# Side-chain swaps in a minibinder against Hsp90

The target was the molecular chaperone Hsp90 from Negativicutes, possibly a single domain of it.

Target sequence: MTRKDMEKVVQDMIAAKSCYPVLRARGEEWLNAGDTDTEEAAWKKLVAQAKVDIMPIDDLISFAASETGAKVLGKEGAEMLLKHAQAIKAQGAEYCDCPACKGAAIVIEYENLYD

Starting binder: QKKFSKKELIKYIYEIFERSDSKEARLIAMYAGDKLENFSYETLLEIFEELLEDEKEEKKKQQ

Predicted complex (target, then binder):
Amino acid sequence: MTRKDMEKVVQDMIAAKSCYPVLRARGEEWLNAGDTDTEEAAWKKLVAQAKVDIMPIDDLISFAASETGAKVLGKEGAEMLLKHAQAIKAQGAEYCDCPACKGAAIVIEYENLYD
Amino acid sequence: QKKFSKKELIKYIYEIFERSDSKEARLIAMYAGDKLENFSYETLLEIFEELLEDEKEEKKKQQ
Repeated sequence: MTRKDMEKVVQDMIAAKSCYPVLRARGEEWLNAGDTDTEEAAWKKLVAQAKVDIMPIDDLISFAASETGAKVLGKEGAEMLLKHAQAIKAQGAEYCDCPACKGAAIVIEYENLYD
Repeated sequence: QKKFSKKELIKYIYEIFERSDSKEARLIAMYAGDKLENFSYETLLEIFEELLEDEKEEKKKQQ
């Protein structure tokens, strides 16, 4: 995994509608820190935020099944999300497969980018 | 009788999103955060009250 490959991952992650605002900010800070003395520190902050924000599949399922999920998504939207989350869990997913969480998982996997 | 304007409710909800570490707040932000203006005032009030209650429960867990 090169820095350039990881830049693409982070760009896709922070462009996602599902990306939490603080995670987006950390991604932007790292992208802007390229070739500076702050690059590794910005990476560590980004990894830390990704670990906080990544959504375990069981928490997504609980939300999709909840009254709050139905209020936010509508009844039909919540049912579709629940079916999707259960299907990917049956296929082995540990996390939500939204673009933000896909990117977060890769960031966490390669947390030692600067080692 | 409305205590807050729709704009104020949206602002307060966003402020909770910025300060809360809870999974419920993150899930609500993830799936509703870009469309808060599309909800009715009543739905926004319910979301706000849910977020406030969630925040109270999270504080109890930290004690």

All structures and outcomes were computed rather than measured, with each effect judged by comparing predicted interfaces.

1. The binder mutant F17Q with E50K was predicted to be affinity-reducing. F17, in helix 1, had made a backbone hydrogen bond to target Y20, and E50, in helix 3, had hydrogen-bonded to target T68. The variant could not be placed reliably, and neither swap could be blamed alone. The starting design remained the incumbent.

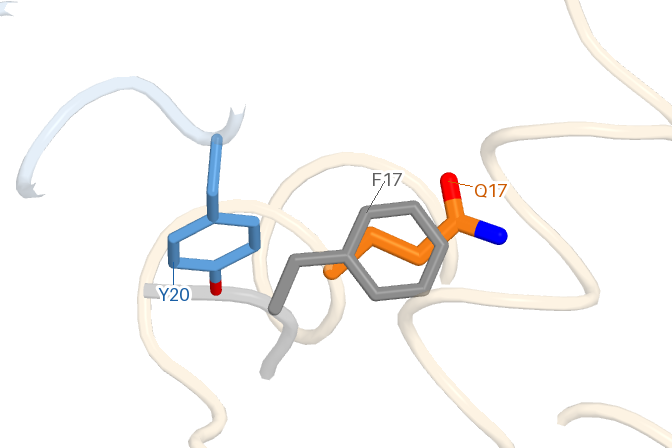
F17Q beside target Y20, with the old side chain in gray, the new one in orange and the target in blue. Only one of the repeated predictions is pictured each time, with dashes for its possible hydrogen bonds; the discussion ignores those that don't recur across predictions.

2. Engineered into the incumbent, A32V loosened predicted binding. A32, in helix 2, had rested against target V72, and with valine no dependable binding mode emerged. There was probably too little room for a branched side chain.

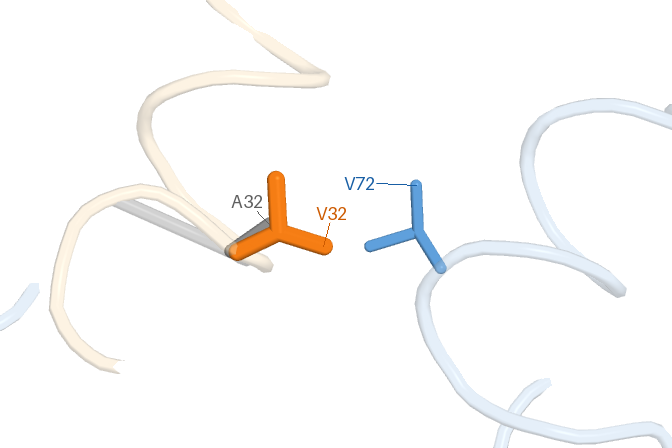
A32V near target V72, with the variant laid onto the earlier design's pose.

3. The computed effect of R26I, L27Y and M30F on binding was detrimental. Along helix 2, R26 had touched target Y20 and V52 and formed a salt bridge with target D53. L27 had lain against target M55, L60 and F63, and M30 against target S18. The variant's placement was uncertain, so I could not tell which change mattered.

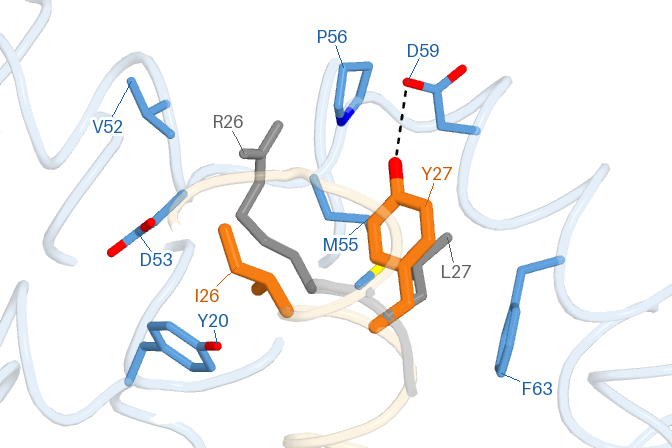
L27Y and R26I among target Y20, V52, D53, M55, D59 and F63.

4. With L27V and E50Y, modelled target engagement fell below the incumbent's. No trustworthy complex was obtained. Valine may have been too short to fill leucine's place against target M55, L60 and F63, but the binder had also lost the carboxylate that bonded to target T68.

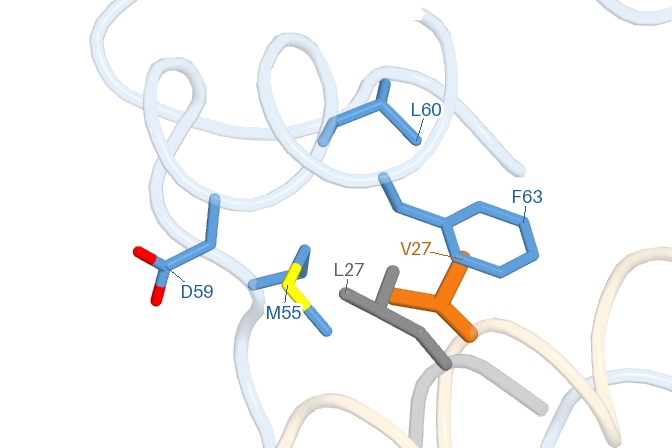
L27V with target M55, D59, L60 and F63.

5. The single mutant L27Y was classed as affinity-reducing in the prediction. Leucine's packing against target M55, L60 and F63 gave way to an ill-defined complex. This time position 27 alone was responsible, suggesting that the hydrophobic patch suited leucine better than a large ring with a polar tip.

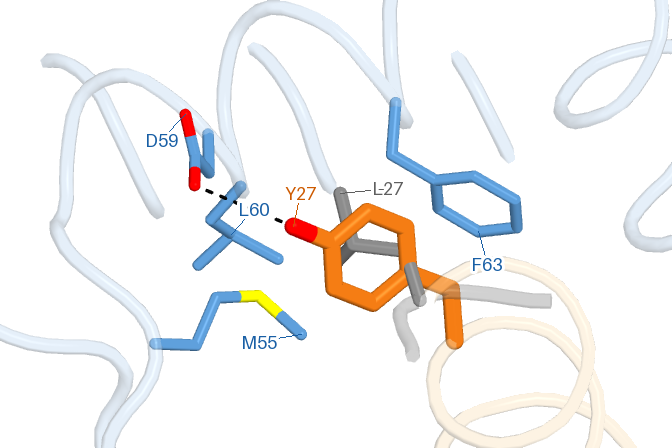
L27Y with target M55, D59, L60 and F63.

6. Built into the incumbent, R26V and M30Q preserved predicted binding, and they were not carried forward. V26 lost the salt bridge to target D53 but lay against target Y20 and M55, while Q30 stayed on target S18. Binder D21 picked up target V52, and binder K23 hydrogen-bonded to the backbone of target V52 and I54, which perhaps made up for the missing arginine.

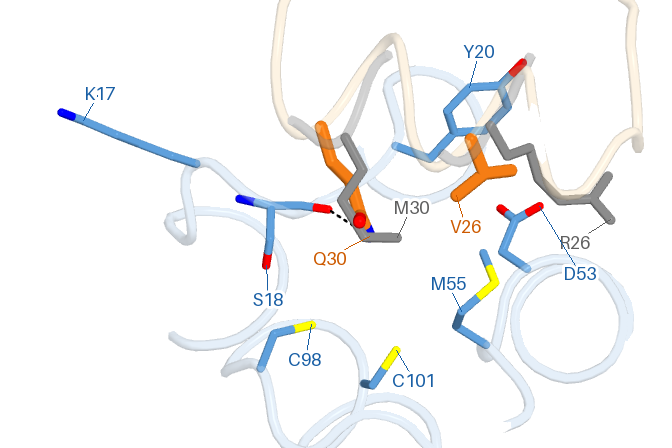
R26V and M30Q among target S18, Y20, D53, M55 and their neighbors.

7. The effect of E50D on predicted binding was favorable, and this variant became the incumbent. D50 kept the glutamate's hydrogen bond to target T68 and added a salt bridge to target K71. My reading is that the shorter, less flexible side chain held its charge more steadily near both partners.

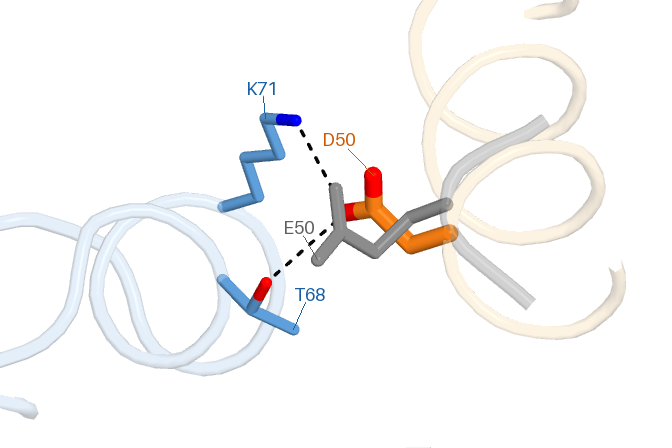
E50D with target T68 and K71.

8. S20R reduced computed target engagement relative to the incumbent. S20, in a binder loop, had made a backbone hydrogen bond to target Y20, whereas arginine only grazed that residue. Farther away, binder E46 left target K71 and binder D50 lost its bond to target T68, so the bulkier loop residue may have shifted how the binder sat.

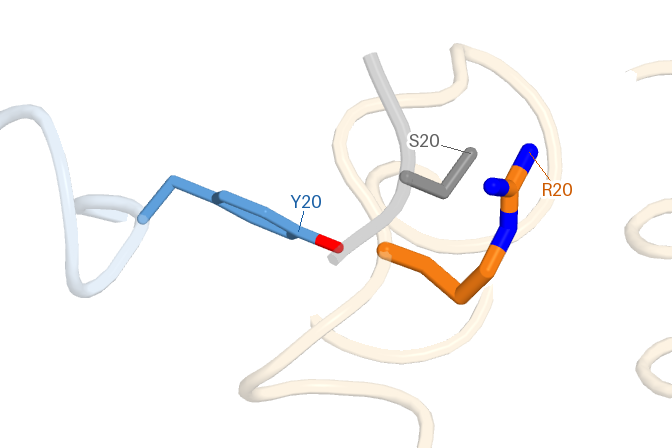
S20R beside target Y20.

9. The mutant A25K with Y31A was predicted to be strongly affinity-reducing. Binder A25 had only brushed target Y20, but binder Y31 had nestled among target L60, F63, L73 and L81. The variant had no convincing placement. Emptying that hydrophobic pocket seems the likelier cause, though the new lysine could have contributed.

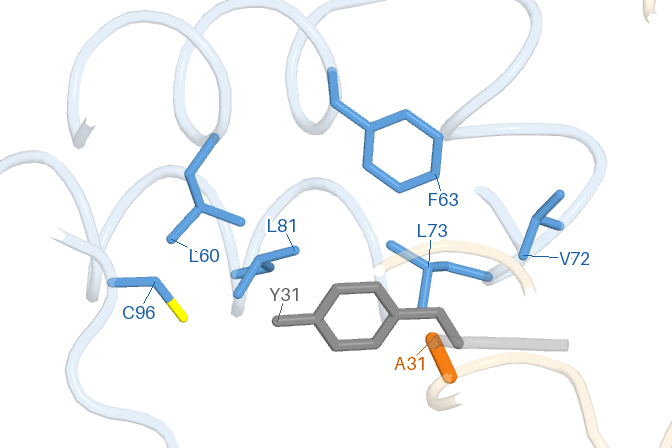
Y31A near target L60, F63, L73 and L81, with the variant laid onto the earlier design's pose.

10. Introduced together, D21E, A32G and E46D left modelled binding about the same, and the incumbent stayed. E21 gave up a marginal contact with target V52, G32 only skimmed target V72 where alanine had packed, and D46 still leaned on target K71. Both acidic swaps conserved charge, and the lost contacts apparently mattered little.

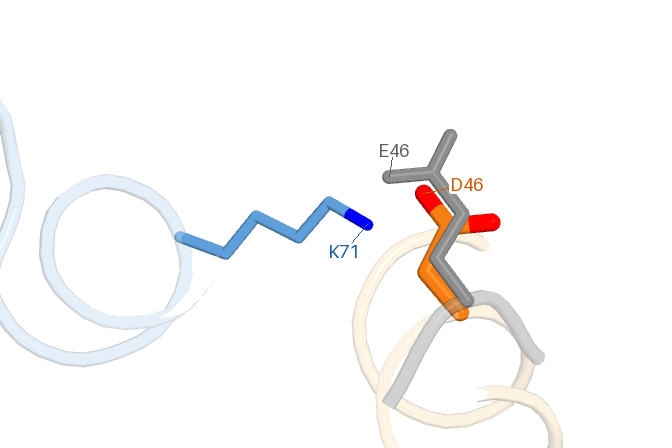
E46D beside target K71.

11. The computed effect of F39Y on binding was favorable, and the swap was kept. This binder loop residue still lay against target V72 and now also hydrogen-bonded to its backbone. The added hydroxyl presumably supplied a polar anchor at no cost to the ring's packing.

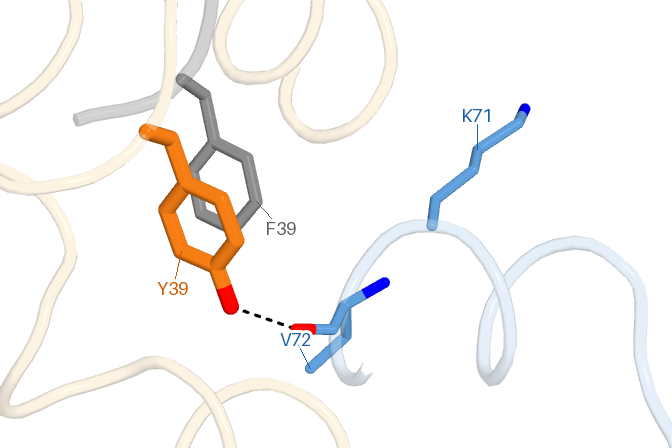
F39Y with target K71 and V72.

12. With I16L and T43E, predicted engagement was lower than the incumbent's. Binder I16 and T43 had made glancing contacts with target Y20 and K71, respectively, and neither replacement held a consistent contact. Binder D34 gained a salt bridge to target K17, but binder R26, E46 and I47 came away from target M55, K71 and V72, respectively. The cost may therefore have been indirect, through altered seating of the helices.

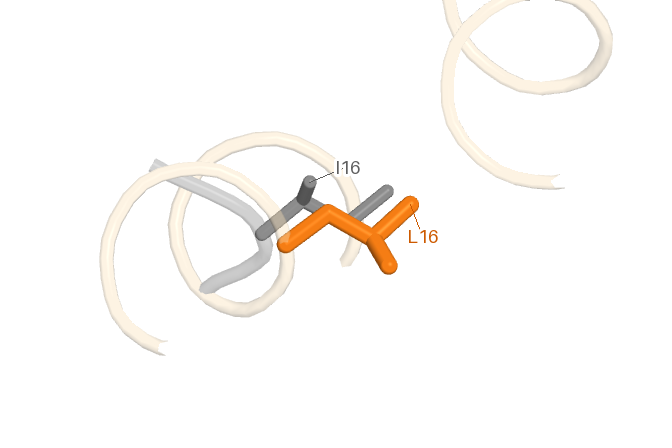
I16L, with no target residue near enough to be drawn.

13. The triple mutant I28V, A29I and Y31F was predicted to be affinity-enhancing, and it became the incumbent. V28 kept target V72 and traded target T68 for F63, while position 29 moved from target Y20 to K17. F31 occupied the tyrosine's pocket of target L60, F63, L73 and L81. Backbone bonding to target Y20 passed from binder F17 to binder D21 and S22, and binder R26 lost its salt bridge to target D53. A better hydrophobic fit may have outweighed that loss, but this trial could not apportion credit.

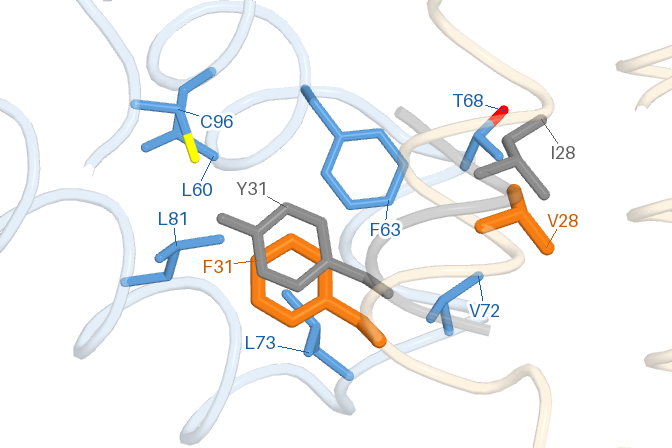
Y31F and I28V among target L60, F63, T68, V72, L73 and L81.

14. Engineered into that incumbent, the reversion F31Y loosened predicted binding, so phenylalanine stayed. Tyrosine retained target L60, L73 and L81 but not F63, and binder I29 lost target K17. With the hydroxyl as the only difference, I inferred that, in this background, a polar group sat less comfortably in the greasy pocket.

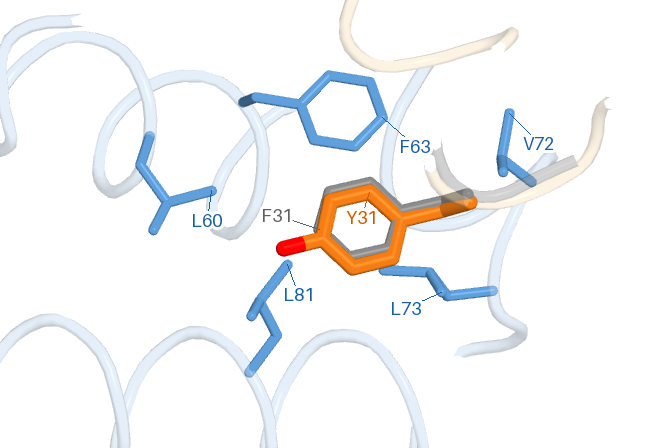
F31Y with target L60, F63, V72, L73 and L81.

15. The joint effect of E24L and M30K on modelled binding was favorable, and both were carried forward. L24 gave up the glutamate's hydrogen bond to target T68 but packed against both target T68 and F63. K30 kept target S18 and exchanged target C96 and C98 for Y20 and M55, presumably using its aliphatic stem. Binder R26 regained its salt bridge to target D53 and took over the backbone bond to target Y20, while binder L27 reached target D59. Either swap, or both, could have driven the gain.

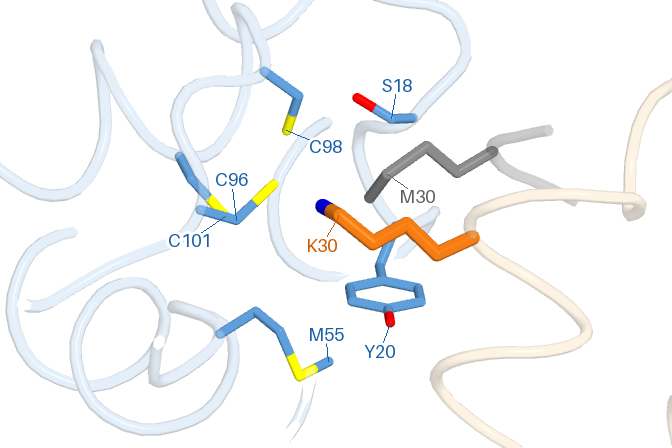
M30K with target S18, Y20, M55, C96, C98 and C101.

16. V28A with D34E sharply reduced predicted target engagement. Alanine lost valine's packing against target V72 and scarcely reached target F63, whereas E34 touched target K17 just as aspartate had. Binder F17 and K30 also lost target Y20, and K30 lost target M55. An underfilled position 28 was the more plausible explanation, although the swaps were not separated.

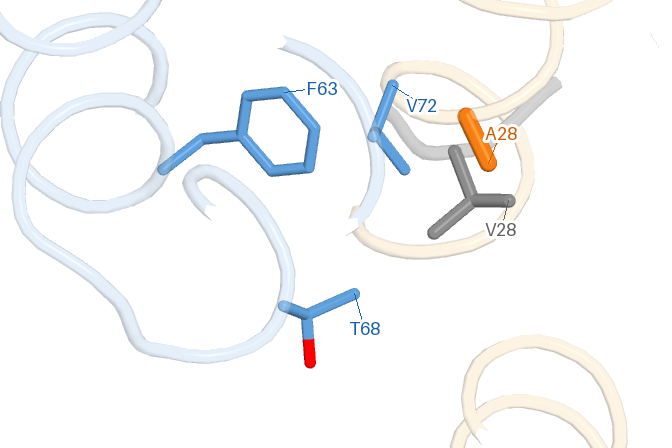
V28A with target F63, T68 and V72.

17. The mutant V28I was computed to be affinity-reducing, and valine was retained. Isoleucine touched target F63 and T68 as well as V72, yet binder F17 lost its packing on target Y20, binder R26 its backbone bond to that residue, and binder L27 its contact with target D59. The extra carbon may have nudged helix 2 out of its preferred seat, so broader local contact did not mean a better fit.

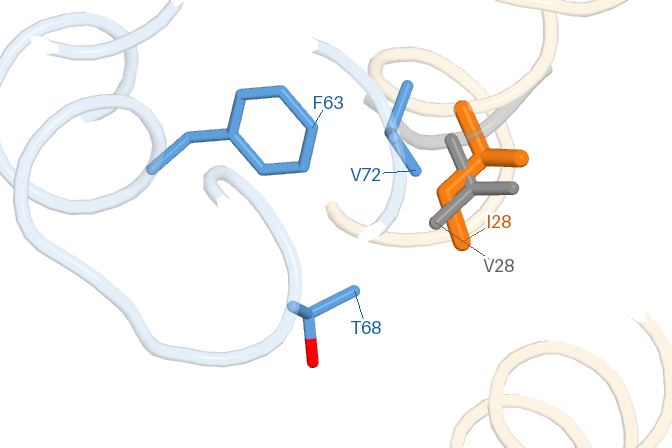
V28I with target F63, T68 and V72.

18. Placed in the incumbent, D50E and L52K greatly loosened predicted binding. E50 kept both the hydrogen bond to target T68 and the salt bridge to target K71, and binder position 52 had no persistent target contact before or after. The local contacts thus did not explain the drop. Binder F17, R26 and L27 lost the same interactions as in trial 17, hinting at a wider shift that either swap might have caused.

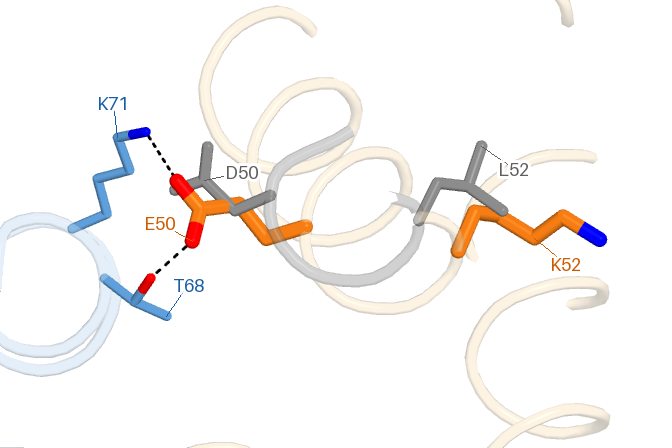
D50E and L52K, with target T68 and K71.

19. The predicted effect of I29Y with F31Y on binding was neutral, and the incumbent stood. Y29 kept target Y20 and added target P21, while Y31 held all of phenylalanine's pocket contacts, including target F63. Binder F17 and S20 replaced R26 in backbone bonding to target Y20. Since F31Y alone had been unfavorable, Y29 may have compensated, though binder positions 24 and 30 had also changed in between.

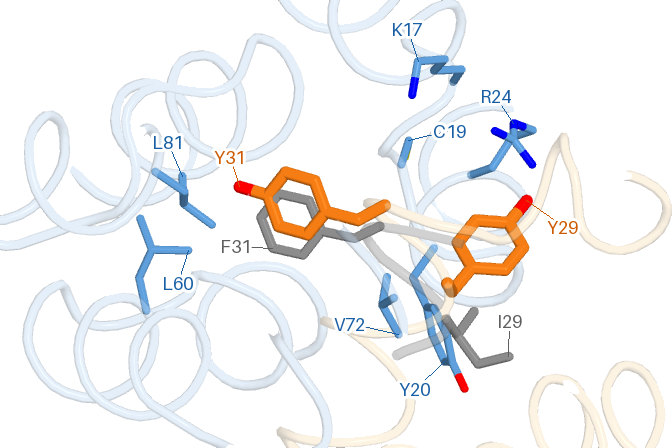
F31Y and I29Y among target K17, Y20, L60, V72 and L81.

The best design overall was the one from trial 15, with far better predicted binding than the start. It carried E24L, I28V, A29I, M30K, Y31F, F39Y and E50D.

Final binder: QKKFSKKELIKYIYEIFERSDSKLARLVIKFAGDKLENYSYETLLEIFEDLLEDEKEEKKKQQ

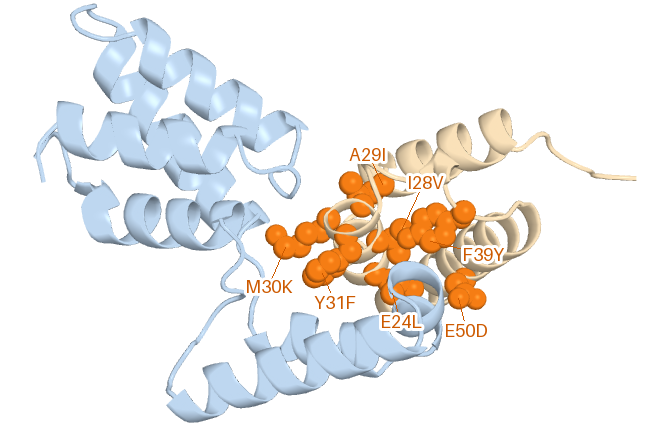
The whole final complex, with the target in pale blue, the binder in pale orange and the side chains that differ from the start as orange spheres.

Against this target, the predictions favored a helix 2 with closely sized hydrophobic side chains. Leucine suited position 27, against target M55 and F63. Valine suited position 28, against target V72, and phenylalanine suited position 31, among target L60, F63, L73 and L81. A small residue was preferred at 32. Binder L24, I29 and K30 extended this face, although each arrived with other swaps. Binder K23 and R26 paired with target D59 and D53, but the latter salt bridge appeared replaceable.

Around that core, the predictions favored tyrosine at binder position 39, bonding to the backbone of target V72, and aspartate at 50, engaging target T68 and K71. They argued against added bulk in the form of arginine at 20, tyrosine at 27, isoleucine at 28 or valine at 32. On the less direct evidence of paired swaps, they also argued against trimming position 28 or 31 to alanine.